# Fitting a minibinder to the loops of a GRAM domain

The surface covered by this binder is made largely of loops, together with the start of the target chain, and it mixes positively charged side chains, hydrophobic ones and exposed backbone. It belongs to a GRAM domain-containing protein from the Asgard group. The binder is a 74-residue minibinder that meets it with two helices and nearby loops.

Target sequence: MFKKKSKIILEKFPEEDIIKKQVGANCFGQESKGLRQIRGNGVLILTDEELFFEYWVPEREIHIPIKSINAIEKTKWHLKKTKGRPLLKVNYFNDEGEEDSIAWWVNDVQEWVNVLERKILSS

Starting binder: DEYEYELYGFYEFVEQLKQGLKYLEENKEEFVGNPDAFKEFVFSVPGMPIEELTEAQLKALNAFRGKAEEILEQ

Predicted starting complex, target first:
């Protein structure tokens, strides 16, 4: 369980800026990236400005500005994959200006949904 | 094309394993004398559970495990 890597990732953000985090979130991939993606583990971080995810391996950052998010959902399926448990799904406009989506397995999906919905409503 | 989908997924899977080996080589001190930490690391590198792997991915995972054990023995 990539302890040193997770610490380095978390240290990219001042502790006071982190609204919610999960070490060991499992990313199902971004819809716009197509068939090249497999699931990957990493760290999910919510701040006032963005929902941020970084894979443990290979190192890859995903930045989703809060302003770009248009819907938060619970779903069991993403990119034809499932873990048999609800996933946190975020619908947003990506850097290309296209509609996109991304999903994660997280420990408490409903809590993530609640916090994110409050954040996008206050933006 | 489903064949292209599987081919691209395999390359990304192998890249996950290669980056996992790199992490292990650079951070051996986290794992030497700590078999539980090593086991958790091995299961954490692939983002997919074993029952979801193709035969090709499973073969690559087994090669990764062997290489990881060799690295720790150095």
């Amino acid at each position: 369980m990539f302890k040193k890597k997770s610490k380095i990732i978390l240290e990219k953000f001042p502790e006071e800026d982190i609204i919610k985090k999960q070490v060991g979130a499992n990313c199902f991939g971004q819809e716009s990236k197509g068939l090249r993606q497999i699931r990957g583990n990493g760290v999910l971080i919510l701040t006032d400005e963005e929902l941020f995810f970084e894979y443990w391996v290979p190192e890859r950052e995903i930045h989703i500005p809060i302003k770009s998010i248009n819907a938060i959902e619970k779903t069991k399926w993403h990119l034809k994959k499932t873990k048999g448990r609800p996933l946190l799904k975020v619908n947003y406009f990506n850097d290309e200006g296209e509609e996109d989506s991304i999903a994660w397995w997280v420990n408490d999906v409903q809590e993530w949904v609640n916090v994110l919905e409050r954040k996008i409503l206050s933006s | 094309d489903e064949y292209e989908y599987e081919l691209y997924g395999f390359y990304e899977f192998v890249e996950q394993l290669k980056q996992g080996l790199k992490y292990l080589e650079e951070n051996k001190e986290e794992f030497v004398g700590n078999p539980d930490a090593f086991k958790e690391f091995v299961f954490s590198v692939p983002g997919m559970p074993i029952e979801e792997l193709t035969e090709a991915q499973l073969k690559a995972l087994n090669a990764f495990r062997g290489k990881a054990e060799e690295i720790l023995e150095q």

All structures and effects here come from comparing computer predictions of the complex, and none is measured. Each trial makes one substitution in the parent, meaning the best design up to that point.

## Helix 1 and the loops facing it

True or false: Q19F makes the design a weaker binder? True, it is predicted to be weaker. In the parent, Gln19 of helix 1 rests against the target's Val57 and Pro58. With phenylalanine there, the binder can no longer be placed reliably. An aromatic ring might seem suited to such nonpolar neighbours, but it may be too bulky and rigid for the space. Gln19 stays.

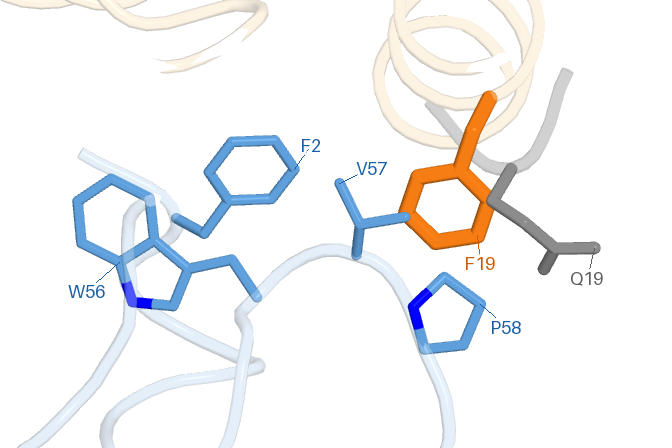
Q19F near target Phe2, Trp56, Val57 and Pro58, with the old side chain in gray, the new one in orange and the target's residues in blue. Throughout, dashed lines are the polar contacts of just the one model drawn; the description keeps to bonds found in a majority of the models.

Is G9R favourable or unfavourable for binding? Favourable, according to the prediction. Gly9 in helix 1 only grazes the target's Leu35, Arg36 and Ile38. Arginine reaches across, hydrogen-bonds to the backbone of Leu35 and lies along Arg36, Gln37 and Ile38. Elsewhere, the binder's Glu4 gains a salt bridge to target Arg36, its Tyr5 meets the same residue, and its Pro49 meets target Arg39. The long side chain probably fills a gap and helps seat the helix. This variant becomes the parent.

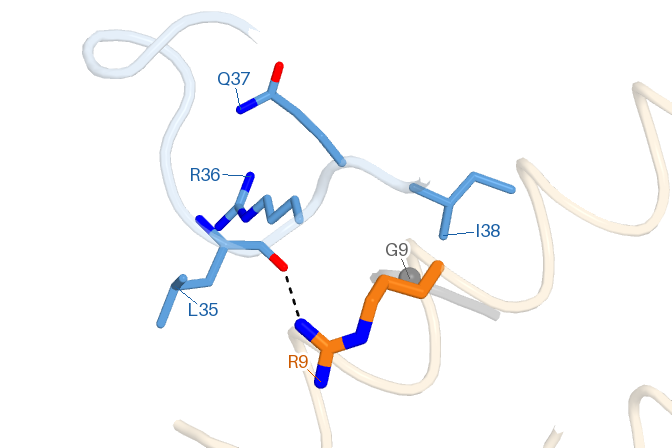
G9R beside target Leu35, Arg36, Gln37 and Ile38.

Would E15D be worth keeping? No, predicted binding declines sharply. Glu15 in helix 1 has no consistent contact with the target, yet the aspartate variant finds no dependable binding position. The contacts do not explain this. One possibility is that aspartate, a poorer helix former than glutamate, unsettles helix 1.

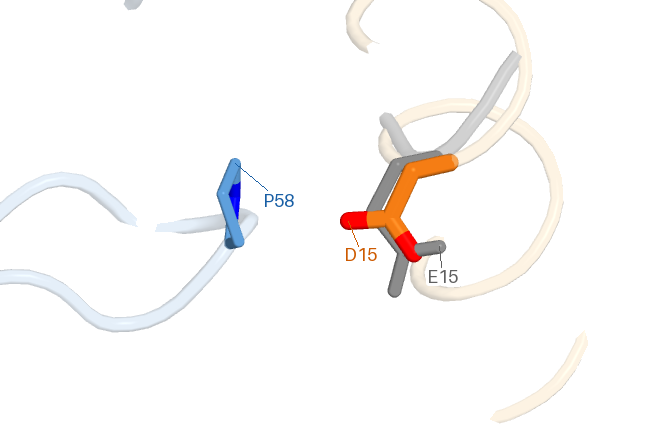
E15D, overlaid on the parent's pose, with target Pro58.

## The target's N-terminus and the loop from Leu35 to Arg39

Does E40F make this a weaker binder? Not weaker, just about equivalent in the prediction. Glu40 in helix 2 hardly reaches the target's Met1, whereas phenylalanine settles against it. The binder's Glu30 also gains a hydrogen bond to the backbone of target Lys3. However, its Glu12 and Ser44 lose theirs to the backbone of target Ile38 and Met1, respectively, and its Met48 leaves Ile38. Gains and losses seem to cancel, and the parent keeps Glu40.

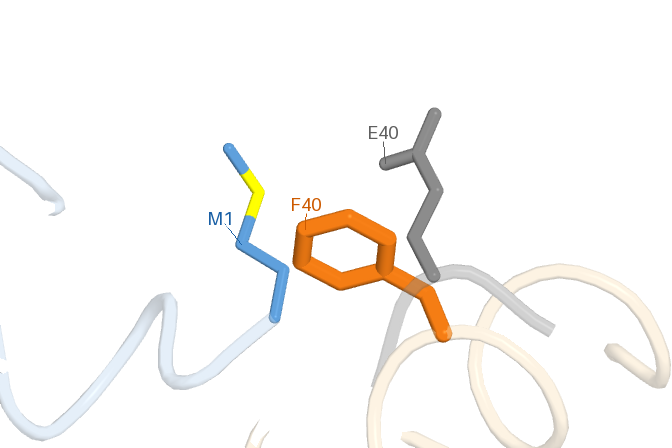
E40F next to target Met1.

Is the Y23R variant an improvement over the parent? No, it is a large step backward in predicted binding. Tyr23 in helix 1 lies against the target's Phe2 and Lys5 and hydrogen-bonds to the backbone of Lys3 and Lys4. With arginine, no convincing complex emerges. The likely costs are the loss of a ring that combines packing with hydrogen bonding, and the arrival of a positive charge beside a run of lysines.

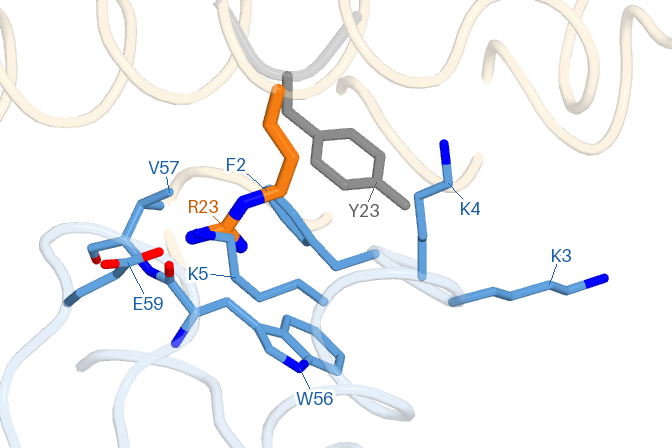
Y23R, overlaid on the parent's pose, among target Phe2, Lys3, Lys4, Lys5, Trp56, Val57 and Glu59.

True or false: R9Y weakens binding? True, and the predicted loss is large. The parent's Arg9 bonds to the backbone of target Leu35 and follows the loop from Arg36 to Ile38, while tyrosine leaves the binder's placement uncertain. Size alone appears insufficient here, perhaps because a stiff ring cannot trace the path of a flexible arginine.

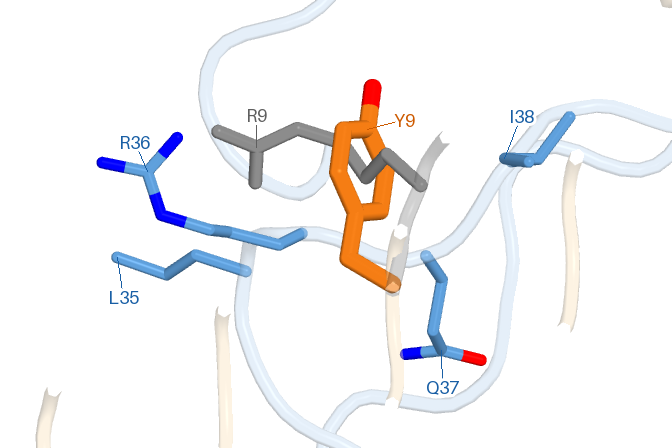
R9Y with target Leu35, Arg36, Gln37 and Ile38.

Is E40L favourable or unfavourable? Unfavourable for modelled binding. Like phenylalanine before it, leucine in helix 2 makes the contact with target Met1 that Glu40 scarcely manages. Meanwhile the binder's Glu4 loses its salt bridge to target Arg36, and its Arg9 stops packing against Arg36 and Ile38. Neither hydrophobic substitution helps, which suggests that covering Met1 from here offers little to offset losses elsewhere.

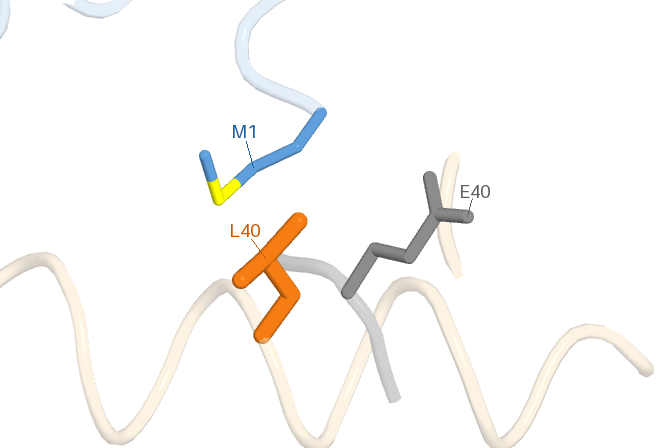
E40L next to target Met1.

## Around the target's lysines and arginines

If E30D were adopted, would it be worth keeping? No, computed binding declines with it. Glu30, in a binder loop, only brushes the target's Lys3 and Lys4, and the aspartate variant has no well-defined position on the target. The charge is unchanged, so the shorter reach may matter, although such light contacts do not settle the cause.

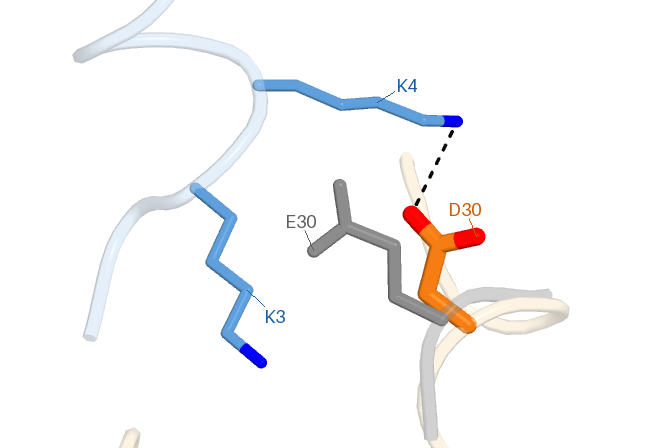
E30D near target Lys3 and Lys4.

Might E52K make the design a weaker binder? Yes, it is expected to be far weaker. Glu52, in a binder loop, forms a salt bridge with the target's Arg39. With lysine, the prediction cannot settle on a bound arrangement, most likely because the charge reversal turns attraction into repulsion.

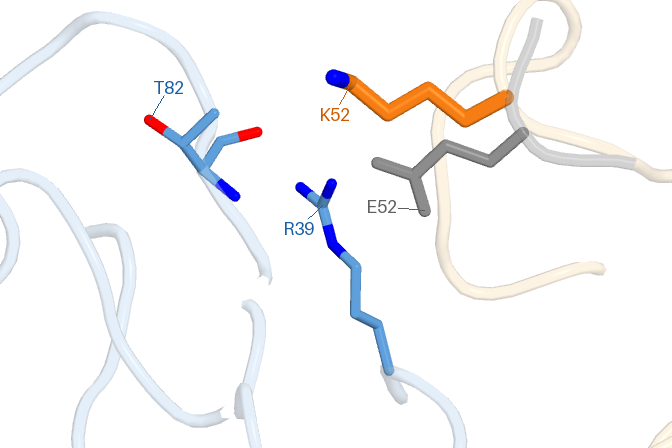
E52K, overlaid on the parent's pose, with target Arg39 and Thr82.

Does Y8W improve on the parent? No, predicted binding falls steeply. Tyr8 in helix 1 leans on the target's Arg36, whereas the tryptophan variant cannot be docked with any certainty. Both aromatic side chains often pair well with arginine, so the trouble may be the larger ring system or the missing hydroxyl.

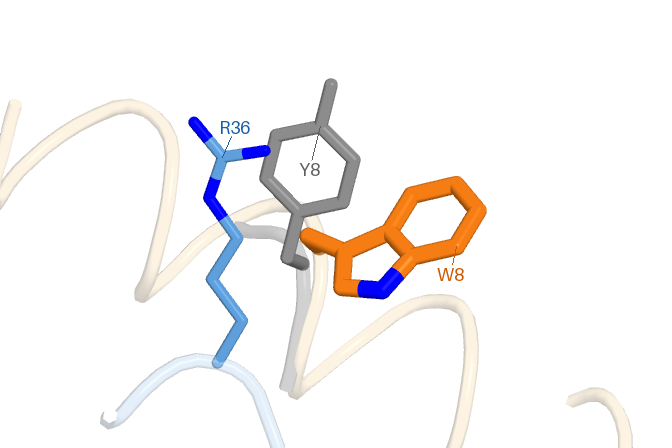
Y8W, overlaid on the parent's pose, with target Arg36.

True or false: R9E gives a weaker binder? True, modelled binding weakens. The parent's Arg9 holds the target loop from Leu35 to Ile38, and with glutamate no reliable pose is found. An acid might look attractive near target Arg36, but glutamate is shorter than arginine and cannot donate a hydrogen bond to a backbone carbonyl. Those properties may count for more here than opposite charge.

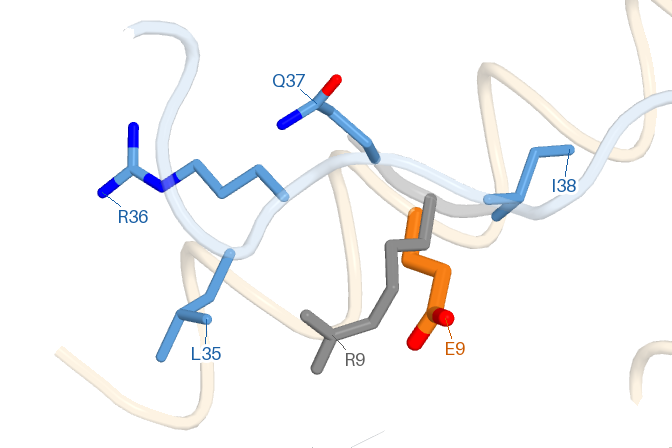
R9E with target Leu35, Arg36, Gln37 and Ile38.

## The early turns of helix 1 and the loop after the helix

Is Y5I favourable or unfavourable for binding? It is predicted to be favourable. Near the start of helix 1, isoleucine touches the same target residues as tyrosine, Leu35 and Arg36, while the binder's Glu12 loses its hydrogen bond to the backbone of target Ile38. No new contact accounts for the gain, though a compact aliphatic side chain may fit Leu35 more snugly. Ile5 joins Arg9 in the parent.

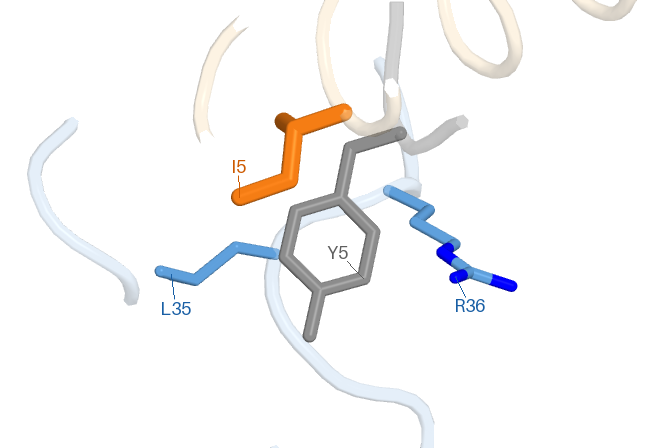
Y5I against target Leu35 and Arg36.

Would E29D be worth adopting? Not especially, since computed binding barely changes. At this binder loop position, glutamate and aspartate both form a salt bridge with the target's Lys4, so either length seems to serve. The bridge between binder Glu4 and target Arg36 disappears with little apparent cost. The parent retains Glu29.

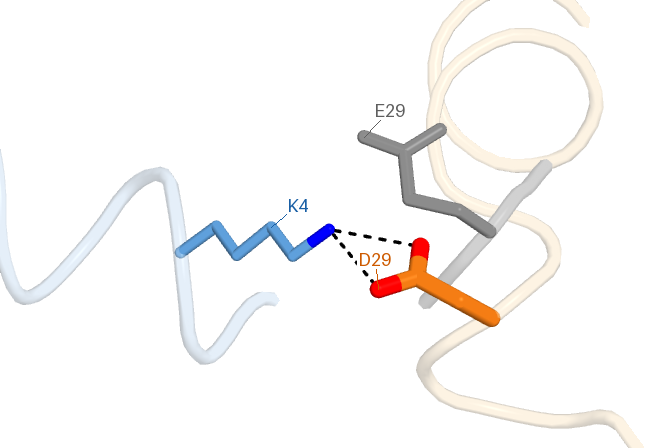
E29D beside target Lys4.

Does R9I make this a weaker binder? Yes, weaker in the prediction. In the current parent, Arg9 bonds to the backbone of target Leu35 and rests on Arg36 and Ile38. Isoleucine keeps only the Ile38 contact. Hydrophobic packing thus appears to supply just part of what arginine provides.

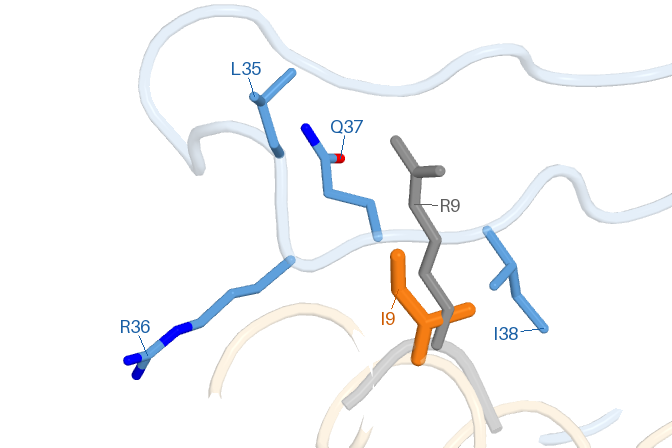
R9I with target Leu35, Arg36, Gln37 and Ile38.

Is the E12L variant an improvement over the parent? Yes, a large improvement in predicted binding. Glu12 in helix 1 sits against the target's Ile38 and, in this parent, no longer hydrogen-bonds to its backbone. Leucine contacts both Ile38 and Gln37, and probably avoids the cost of holding a charge against a nonpolar side chain.

Other contacts shift too. The binder's Arg9 gains a hydrogen bond to the backbone of target Gln37, its Ser44 meets target Met1, and the backbone of its Pro46 bonds to target Asn41. The target's Arg36 loses its contacts with binder Glu4, Ile5 and Arg9, which suggests that these are dispensable. Leu12 is carried forward.

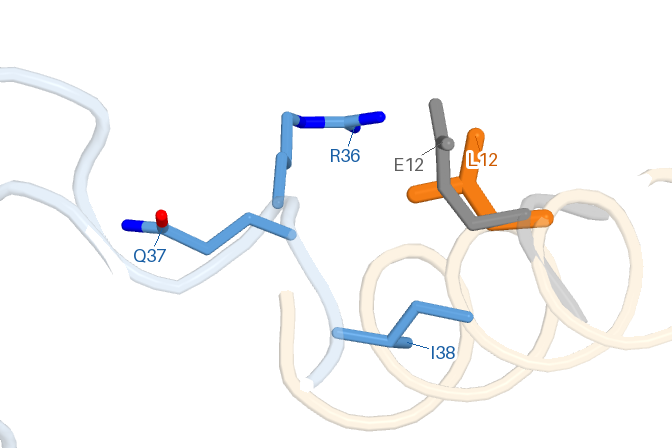
E12L beside target Arg36, Gln37 and Ile38.

True or false: R9D makes the binder weaker? True, it is predicted to be much weaker. The parent's Arg9 now bonds to the backbone of target Leu35 and Gln37 and touches Ile38, although it lies close to the like charge of target Lys81. Aspartate removes that possible repulsion but makes no lasting contact with the target. The binder's Leu12 also parts from target Gln37, and its Tyr23 loses the bond to the backbone of target Lys3. A new bond from binder Gln16 to the backbone of target Val57 does not compensate. Aspartate presumably lacks both the reach and the hydrogen-bond donors for this site.

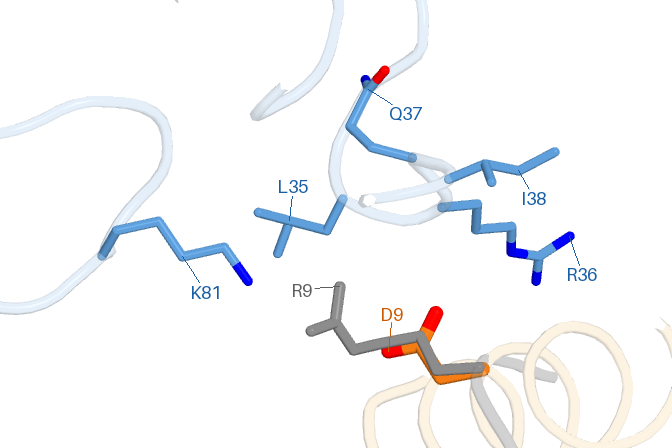
R9D with target Leu35, Arg36, Gln37, Ile38 and Lys81.

## The interface as a whole

The best design is G9R+Y5I+E12L. It is predicted to bind far better than the starting design, and its interface is modelled with confidence.

Final binder: DEYEIELYRFYLFVEQLKQGLKYLEENKEEFVGNPDAFKEFVFSVPGMPIEELTEAQLKALNAFRGKAEEILEQ

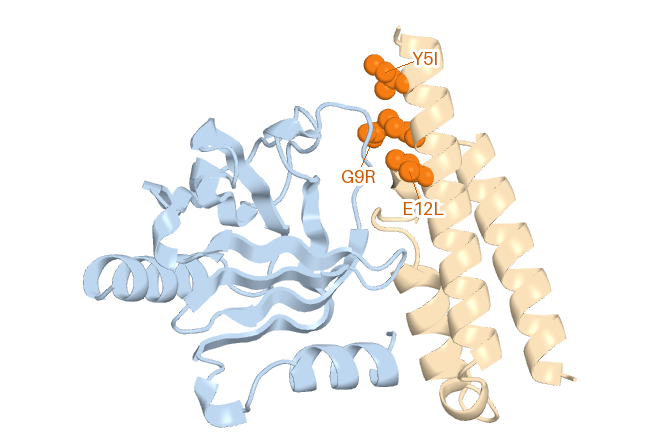
The final complex, with the target in pale blue, the binder in pale orange and the side chains of G9R+Y5I+E12L as orange spheres.

The predictions favour a helix 1 that fits closely along the target loop from Leu35 to Arg39. They prefer aliphatic side chains at binder positions 5 and 12, with isoleucine facing target Leu35 and leucine facing Gln37 and Ile38. Between them, binder position 9 does best with arginine, a long, flexible donor that reaches the target's backbone. Glycine, tyrosine, glutamate, isoleucine and aspartate all fare worse there.

They also favour keeping the binder's Tyr8 against target Arg36, its Gln19 against Val57 and Pro58, its Tyr23 and Glu30 at the target's N-terminal segment, and its acidic Glu52 opposite Arg39. In the final model, binder Phe41 and Val45 cover target Phe2, while the backbone of binder Ser44, Pro46 and Gly47 bonds to the patch formed by target Asn26, Arg39 and Asn41, although no trial tests these binder positions.

The predictions argue against positive charge at binder positions 23 and 52, bulkier rings at 8 and 19, and shortening glutamate to aspartate at 15 or 30, a change tolerated at 29. Extra hydrophobic contact between binder position 40 and target Met1 brings no predicted benefit.